# A nanobody interface with an IS110-like transposase

The target is an IS110-like transposase N-terminal domain-containing protein from Pseudomonadota: MIDITNNSKNLTLVAIDIAKKSHDALIQFANGHSVQMKIENSLQGYQRLWVECCKHPSVVRIGFEPTADYHRNVAYWFQQQGAQCHLVSSLSCARAREMLYQTWDKNDRKDTSVIMYLLNQGISRPFFDPLVHQTGLPRLC

The starting binder is a nanobody: EVQLVESGGGLVQAGESLRLSCAASGSILSALLLGWYRQPPGKQREGVAAILLDGSLKYAESVKGRFAISKANAKNTVYLQMNSLRPEDTAVYYCKVIKGGKTYWGQGTQVTVSS

This is the structural model for those sequences.
């Protein structure tokens, strides 16, 4: 059993680029391995992502940019699984994108690397869906 | 804490090749960015090539087709293969790693390309 109350190093970070029909997800496990995957905006898609996140026991923190209301379904479902959901602002994403890609990338599209950078920097805010009952402590998956 | 040591620089003639290595004191597996930057004489440091955590590669337009970035996770080492070198590639080349919310730089290695 991992003692999550004494070891914040056991986080799995998930950056999700939320869209209408599908999402790009980048998973960074505490052991340093990473996985990129695309999921449908559906229960089956969310389940596929969650199965991947749980391959290494840890607390899961999921970050995303607010995207109209599309992010709420993602947040609702994953918070029910025990994940911590975090918002990254569009302004922070724009600033991080310029810092990361200033001299290389002429494309101004969102990507999971920008969100992952912000999660690693701690530049995010907890997001709580008011319809999700929480018991306080994060659960391992 | 990650320490980075570049090697492989030197003096070469235009058209020749060099391979730079960047040895990291710790694992590069979780790095968000592994990259090479260069500072030409009297100019600002500029990006050359990078590997991102999602596996994508980035190159400066001036080096596309001539330079190739790669890594060996087991050796905690990042490489830059530089082919068809030009005098304009003359610079101090620096390794950069972004990991754990922190940015790390090497001390640099000089590459000089004579015509």
């Amino acid at each position: 059993m991992i003692d999550i109350t004494n070891n914040s190093k056991n986080l799995t970070l998930v950056a999700i680029d939320i869209a209408k029909k599908s999402h790009d997800a980048l998973i960074q496990f505490a052991n340093g391995h990473s996985v990129q995957m695309k999921i449908e905006n559906s229960l089956q898609g969310y389940q596929r992502l969650w199965v991947e996140c749980c391959k290494h026991p840890s607390v899961v923190r999921i970050g995303f940019e607010p995207t109209a209301d599309y992010h709420r379904n993602v947040a609702y479902w994953f918070q029910q699984q025990g994940a911590q959901c975090h918002l990254v602002s569009s302004l922070s994403c724009a600033r991080a994108r310029e810092m990361l890609y200033q001299t290389w990338d002429k494309n101004d599209r969102k990507d999971t690397s920008v969100i992952m950078y912000l999660l690693n920097q701690g530049i995010s805010r907890p997001f709580f869906d008011p319809l999700v009952h929480q018991t306080g402590l994060p659960r391992l998956c | 804490e990650v320490q980075l040591v570049e090697s492989g620089g030197g003096l070469v003639q235009a058209g020749e090749s060099l391979r730079l290595s960047c040895a990291a004191s710790g694992s590069i597996l979780s790095a968000l960015l592994l990259g090479w930057y260069r500072q030409p004489p009297g100019k600002q440091r500029e990006g050359v090539a990078a590997i991102l955590l999602d596996g994508s590669l980035k190159y400066a337009e001036s080096v596309k087709g001539r330079f190739a970035i790669s890594k060996a996770n087991a050796k905690n080492t990042v490489y830059l293969q530089m082919n068809s070198l030009r005098p304009e590639d003359t610079a101090v080349y620096y390794c950069k790693v972004i990991k754990g919310g922190k940015t790390y730089w090497g001390q640099g290695t000089q590459v000089t390309v004579s015509s």

The site on the target spans strands (Leu26, Gln28, Gly32 to Ser34), helices (Leu100, Ser113, Met116, Tyr117) and a loop (Tyr101, Trp104, Arg109). Numbering is sequential along each chain, without an antibody scheme. All structures and outcomes are computed, not measured by experiment.

Each trial changes the best binder so far, called the reference.

## CDR1 and CDR2

Does the binder bind better with Ser30Arg and Leu32Ser? No, predicted binding is far worse. In the reference's CDR1, Ser30 lies against target Gly32 and hydrogen-bonds through its backbone to target Gln28, while Leu32 rests on target Met116 and Tyr117. The variant cannot be placed reliably. Crowding by arginine or loss of leucine's hydrophobic surface could be responsible.

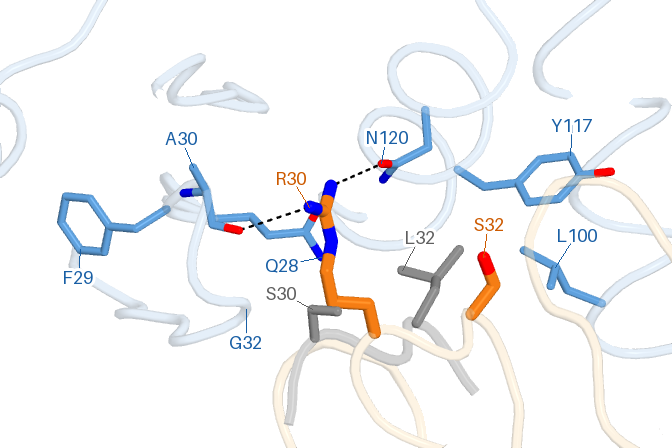
Ser30Arg and Leu32Ser near target Gln28, Gly32 and Tyr117, with old side chains gray, new ones orange and target residues blue. Dashes in these pictures mark polar contacts in a single prediction; the text goes by what most predictions agree on, which may be fewer bonds.

Is the Leu52Ile and Leu53Gln variant expected to keep, gain or lose binding? It is likely to gain, and becomes the reference. In CDR2, Ile52 keeps leucine's contact with target Tyr101. Gln53 still meets target Leu26, but hydrogen-bonds to target Gln28 and Ser34, where leucine offers packing and a backbone bond to Ser34. An amide plausibly suits these polar strand residues better. Binder Ser30 also shifts its backbone bond to target Gly32, and binder Asp54 gains one to target Ser113.

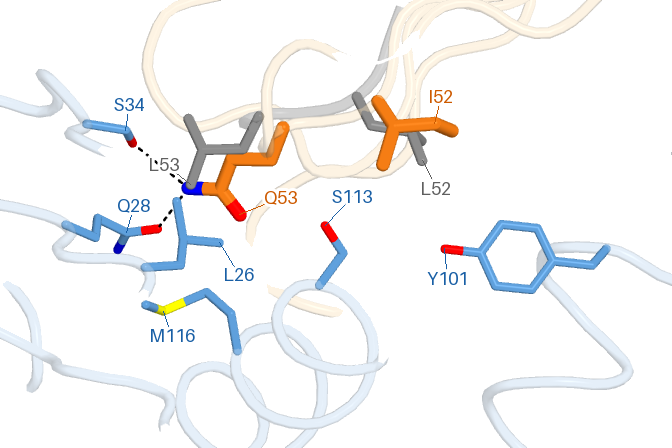
Leu52Ile and Leu53Gln with target Leu26, Gln28, Ser34 and Tyr101.

Will the target be bound less tightly after Leu32Ala? No, the prediction is tighter binding, and the change is kept. Leucine in this CDR1 position leans on target Tyr117, whereas alanine only grazes it and target Leu100. Binder Asp54 gains contact with target Leu26, while binder Ile98 leaves Tyr117. These contacts do not readily explain the improvement.

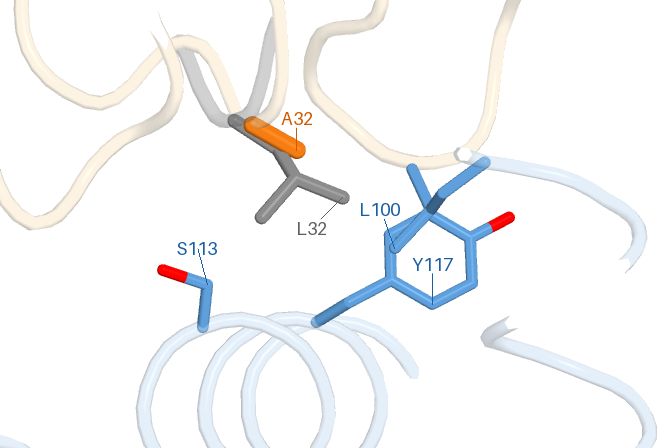
Leu32Ala with target Leu100, Ser113 and Tyr117.

Should we worry that Leu33Phe and Asp54Ser might wreck binding? Yes, it is predicted to worsen greatly, so neither is kept. Phe33 in CDR1 meets target Leu100 more fully than leucine does. Ser54 in CDR2 stays against target Leu26 but loses the backbone hydrogen bond to target Ser113. That loss may outweigh the added packing, although phenylalanine's bulk could also be at fault.

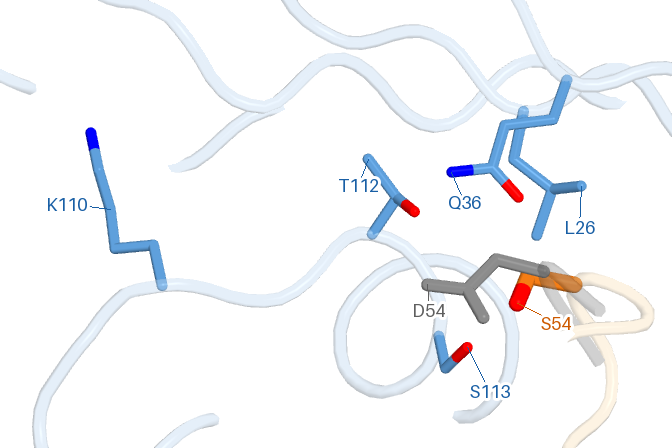
Asp54Ser with target Leu26, Lys110 and Ser113.

## The target's Trp104 loop and strands

Do Ile52Trp and Thr103Asp leave binding better or worse than in the reference? Better, by prediction, and both are carried forward. Where Ile52 touches only target Tyr101, Trp52 also reaches target Trp104 and Arg109 and hydrogen-bonds to the backbone of target Leu100. An indole offers a broad face for aromatic and arginine neighbors, plus an NH donor. Binder position 103, in CDR3, has no lasting contact before or after, so tryptophan is the likelier contributor, though it is not tested alone.

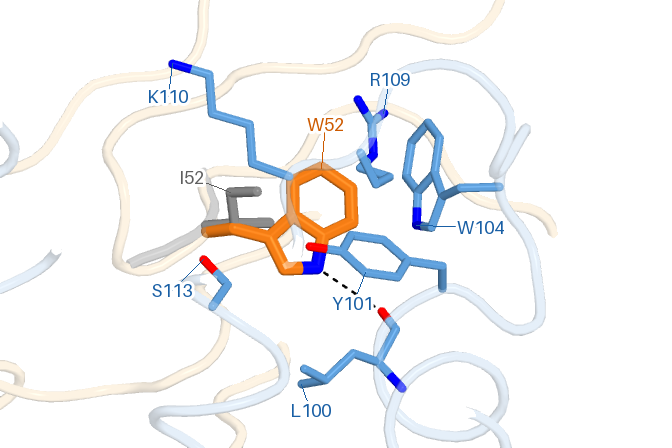
Ile52Trp with target Leu100, Tyr101, Trp104 and Arg109.

Is the Leu29Asn and Ala50Trp variant predicted to bind more strongly? No, far more weakly, and the reference stands. Asn29 in CDR1 retains contact with target Gly32 and His33, adding a hydrogen bond to the latter. In CDR2, Ala50 sits against target Trp104, but Trp50 merely brushes target Thr103, and binder Tyr37 and Trp52 also lose their hold on Trp104. The new ring may intrude on the space that the target's tryptophan needs.

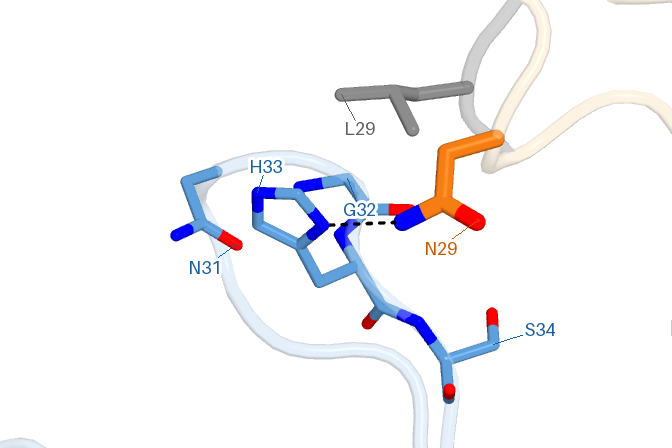
Leu29Asn with target Gly32 and His33.

Does the binder do better with Gln53His and Leu57His, both in CDR2? No, modelled binding is much worse, and both are dropped. Gln53 bonds to target Gln28 and Ser34, while Leu57 has no persistent partner. No dependable pose emerges for the variant. A rigid imidazole may fail to reproduce glutamine's bonds, but an effect of His57 cannot be excluded.

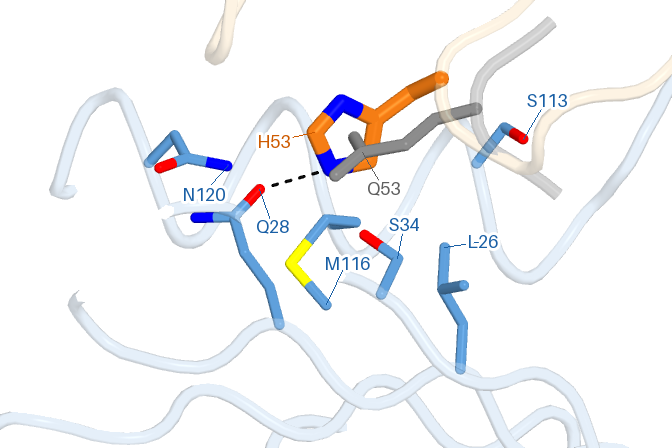
Gln53His with target Leu26, Gln28 and Ser34.

Should we expect Leu29Phe with Gly101Arg to keep, gain or lose binding? The pair is expected to lose a great deal and is set aside. Phe29 touches target Gly32 but no longer His33, and neighboring binder Ser30 loses its packing and backbone bond with Gly32. In CDR3, Arg101 settles against target Gln121, which glycine only skims. Either larger side chain might push the binder out of position.

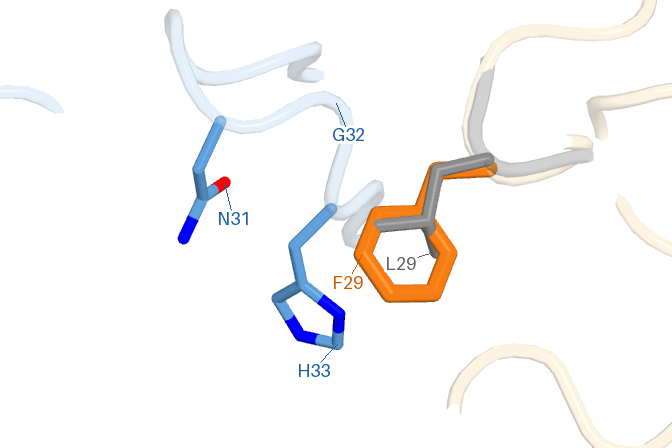
Leu29Phe with target Asn31, Gly32 and His33.

## The CDR2 tip and its surroundings

Will the target be held less tightly after Gln53Leu? Yes, far less tightly in the prediction, so glutamine stays. Leucine contacts target Leu26 and Met116, but its side chain cannot hydrogen-bond to target Gln28 or Ser34. Binder Ser30 also lets go of target Gly32. This reversion isolates position 53 and suggests that extra hydrophobic contact cannot replace the amide's bonds.

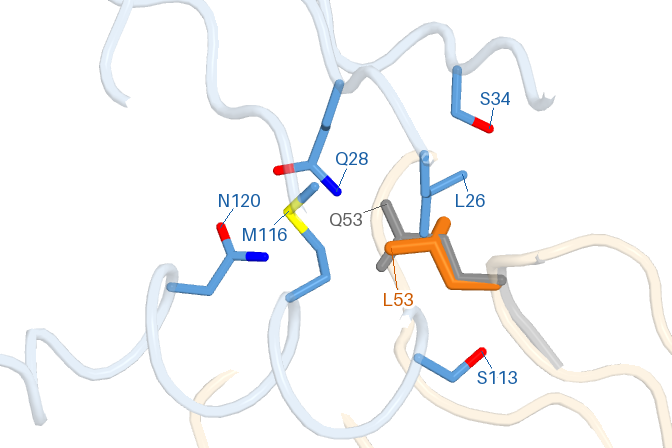
Gln53Leu with target Leu26, Gln28, Ser34 and Met116.

Is Asp54Leu cause for concern? Yes, predicted binding falls sharply, and aspartate is retained. In the current reference, Asp54 hydrogen-bonds to target Ser113 through both backbone and side chain. The variant's placement is too uncertain to assign contacts, but leucine's lack of a side-chain acceptor is a plausible cause.

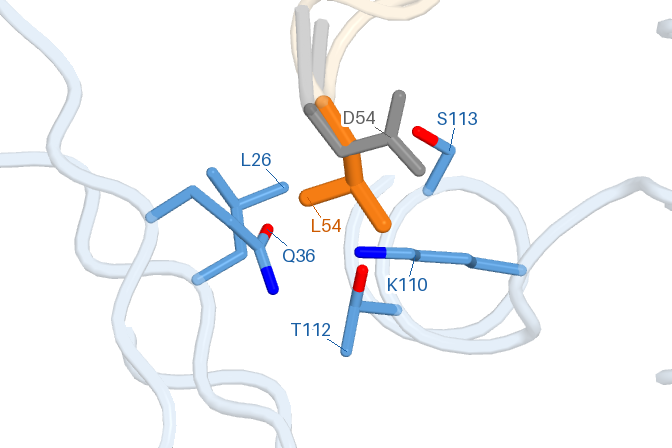
Asp54Leu, with the variant laid onto the reference pose, near target Leu26, Lys110 and Ser113.

Does Leu29Gln leave binding better or worse? Neither, since computed binding is about equal, and the reference stands. Glutamine covers target Gly32 and His33 as leucine does and adds a hydrogen bond to the His33 backbone, while binder Ser30 loses its packing against Gly32. This CDR1 position apparently need not be hydrophobic.

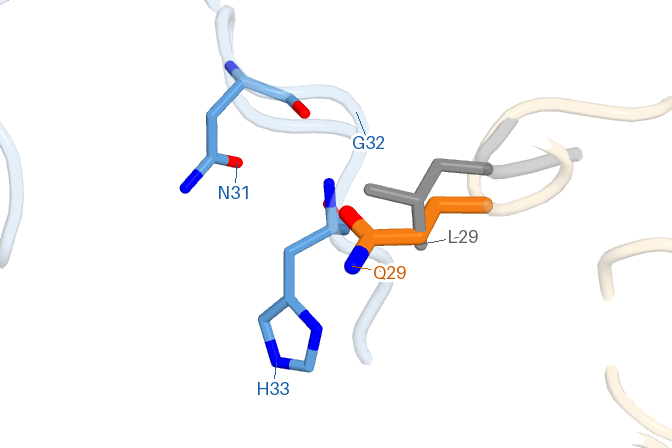
Leu29Gln with target Gly32, His33 and Ser34.

Is the Asp54Tyr variant predicted to bind more strongly? No, much more weakly, and it is discarded. Tyr54 keeps the backbone bond to target Ser113, lies along target Met116, Tyr117 and Asn120, and hydrogen-bonds to that asparagine. However, the side-chain bond to Ser113 disappears, and binder Leu29 comes away from target Gly32 and His33. Fitting the ring against the helix seems to pull CDR1 from the strands.

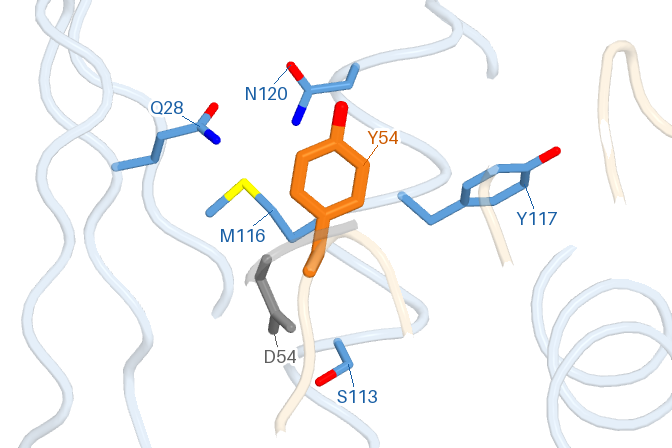
Asp54Tyr, with the reference binder laid onto the new pose, near target Ser113, Met116, Tyr117 and Asn120.

## CDR1 and the CDR2 flank

Does the binder bind better with Leu29Gln and Leu57Ile? No, the prediction is about the same, and neither is adopted. Here Gln29 touches target Gly32 without leucine's His33 contact, while binder position 57 has no regular partner either way. The His33 contact therefore looks dispensable.

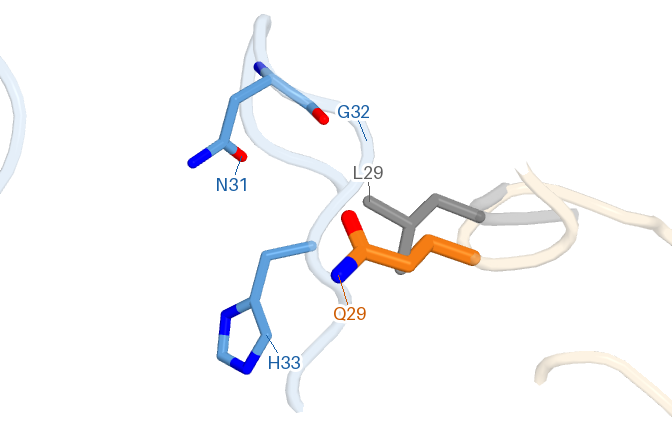
Leu29Gln with target Asn31, Gly32 and His33.

Is binding expected to hold, rise or fall with Leu33Tyr and Gln53Leu? It is expected to fall steeply, leaving the reference unchanged. Binder Leu33 makes only glancing contact with target Leu100, whereas Gln53 bonds to target Gln28 and Ser34. The variant has no trustworthy pose. Gln53Leu is already damaging alone, so tyrosine's share is unknown.

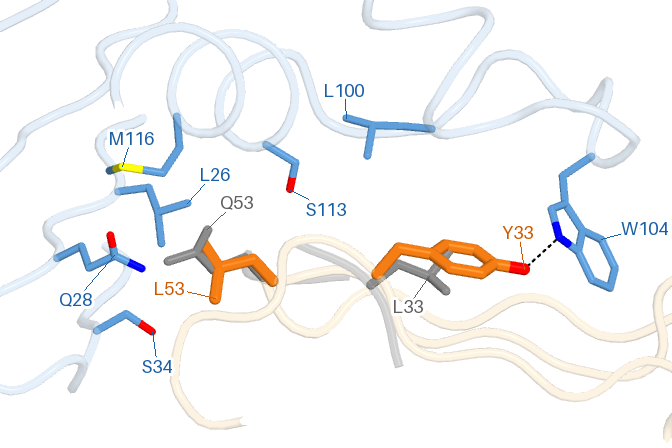
Leu33Tyr and Gln53Leu with target Gln28, Ser34, Leu100 and Trp104.

Will Tyr59Trp loosen the binder's grip? No, modelled binding is about equally tight, and tyrosine stays. Either ring at this CDR2 position scarcely reaches target Trp104, so the larger one probably has little to add.

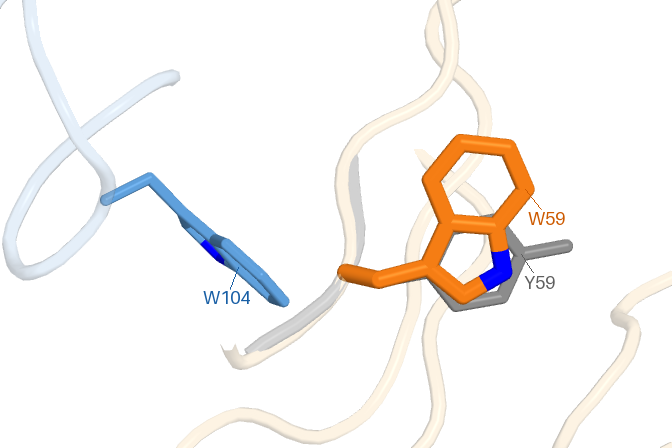
Tyr59Trp with target Trp104.

## The whole interface

The best design carries Leu32Ala, Leu52Trp, Leu53Gln and Thr103Asp. Its interface is modelled with confidence, and it is predicted to bind far better than the starting nanobody.

Its sequence is: EVQLVESGGGLVQAGESLRLSCAASGSILSAALLGWYRQPPGKQREGVAAIWQDGSLKYAESVKGRFAISKANAKNTVYLQMNSLRPEDTAVYYCKVIKGGKDYWGQGTQVTVSS

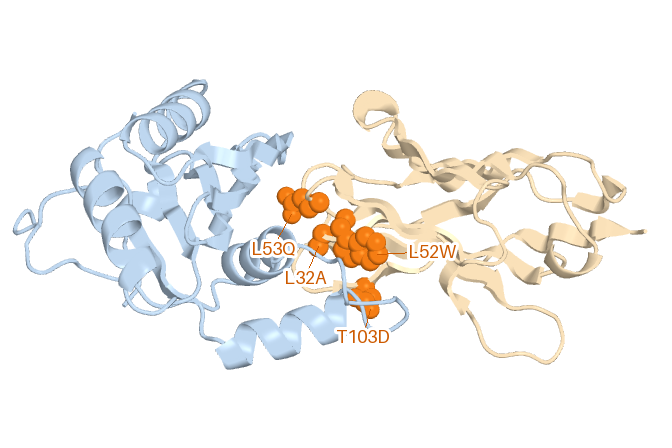
The final complex, with the target pale blue, the binder pale orange and side chains that differ from the start as orange spheres.

The predictions favor a binder anchored by three consecutive CDR2 residues: a broad aromatic Trp52 against the target's Tyr101, Trp104 and Arg109, a flexible amide at Gln53 for target Gln28 and Ser34, and a short acceptor at Asp54 for target Ser113. The evidence is firmest for positions 53 and 54, which are tested singly.

Around this core, they favor a small residue at binder position 32, the backbone of Ser30 paired with target Gly32, and probably a small Ala50 that leaves room for target Trp104. Binder positions 29, 57 and 59 tolerate glutamine, isoleucine and tryptophan, respectively. The predictions argue against leucine at 53 or 54 and tyrosine at 54. Added bulk at binder positions 29, 30, 33, 50 and 101 is also suspect, though that evidence comes only from paired changes.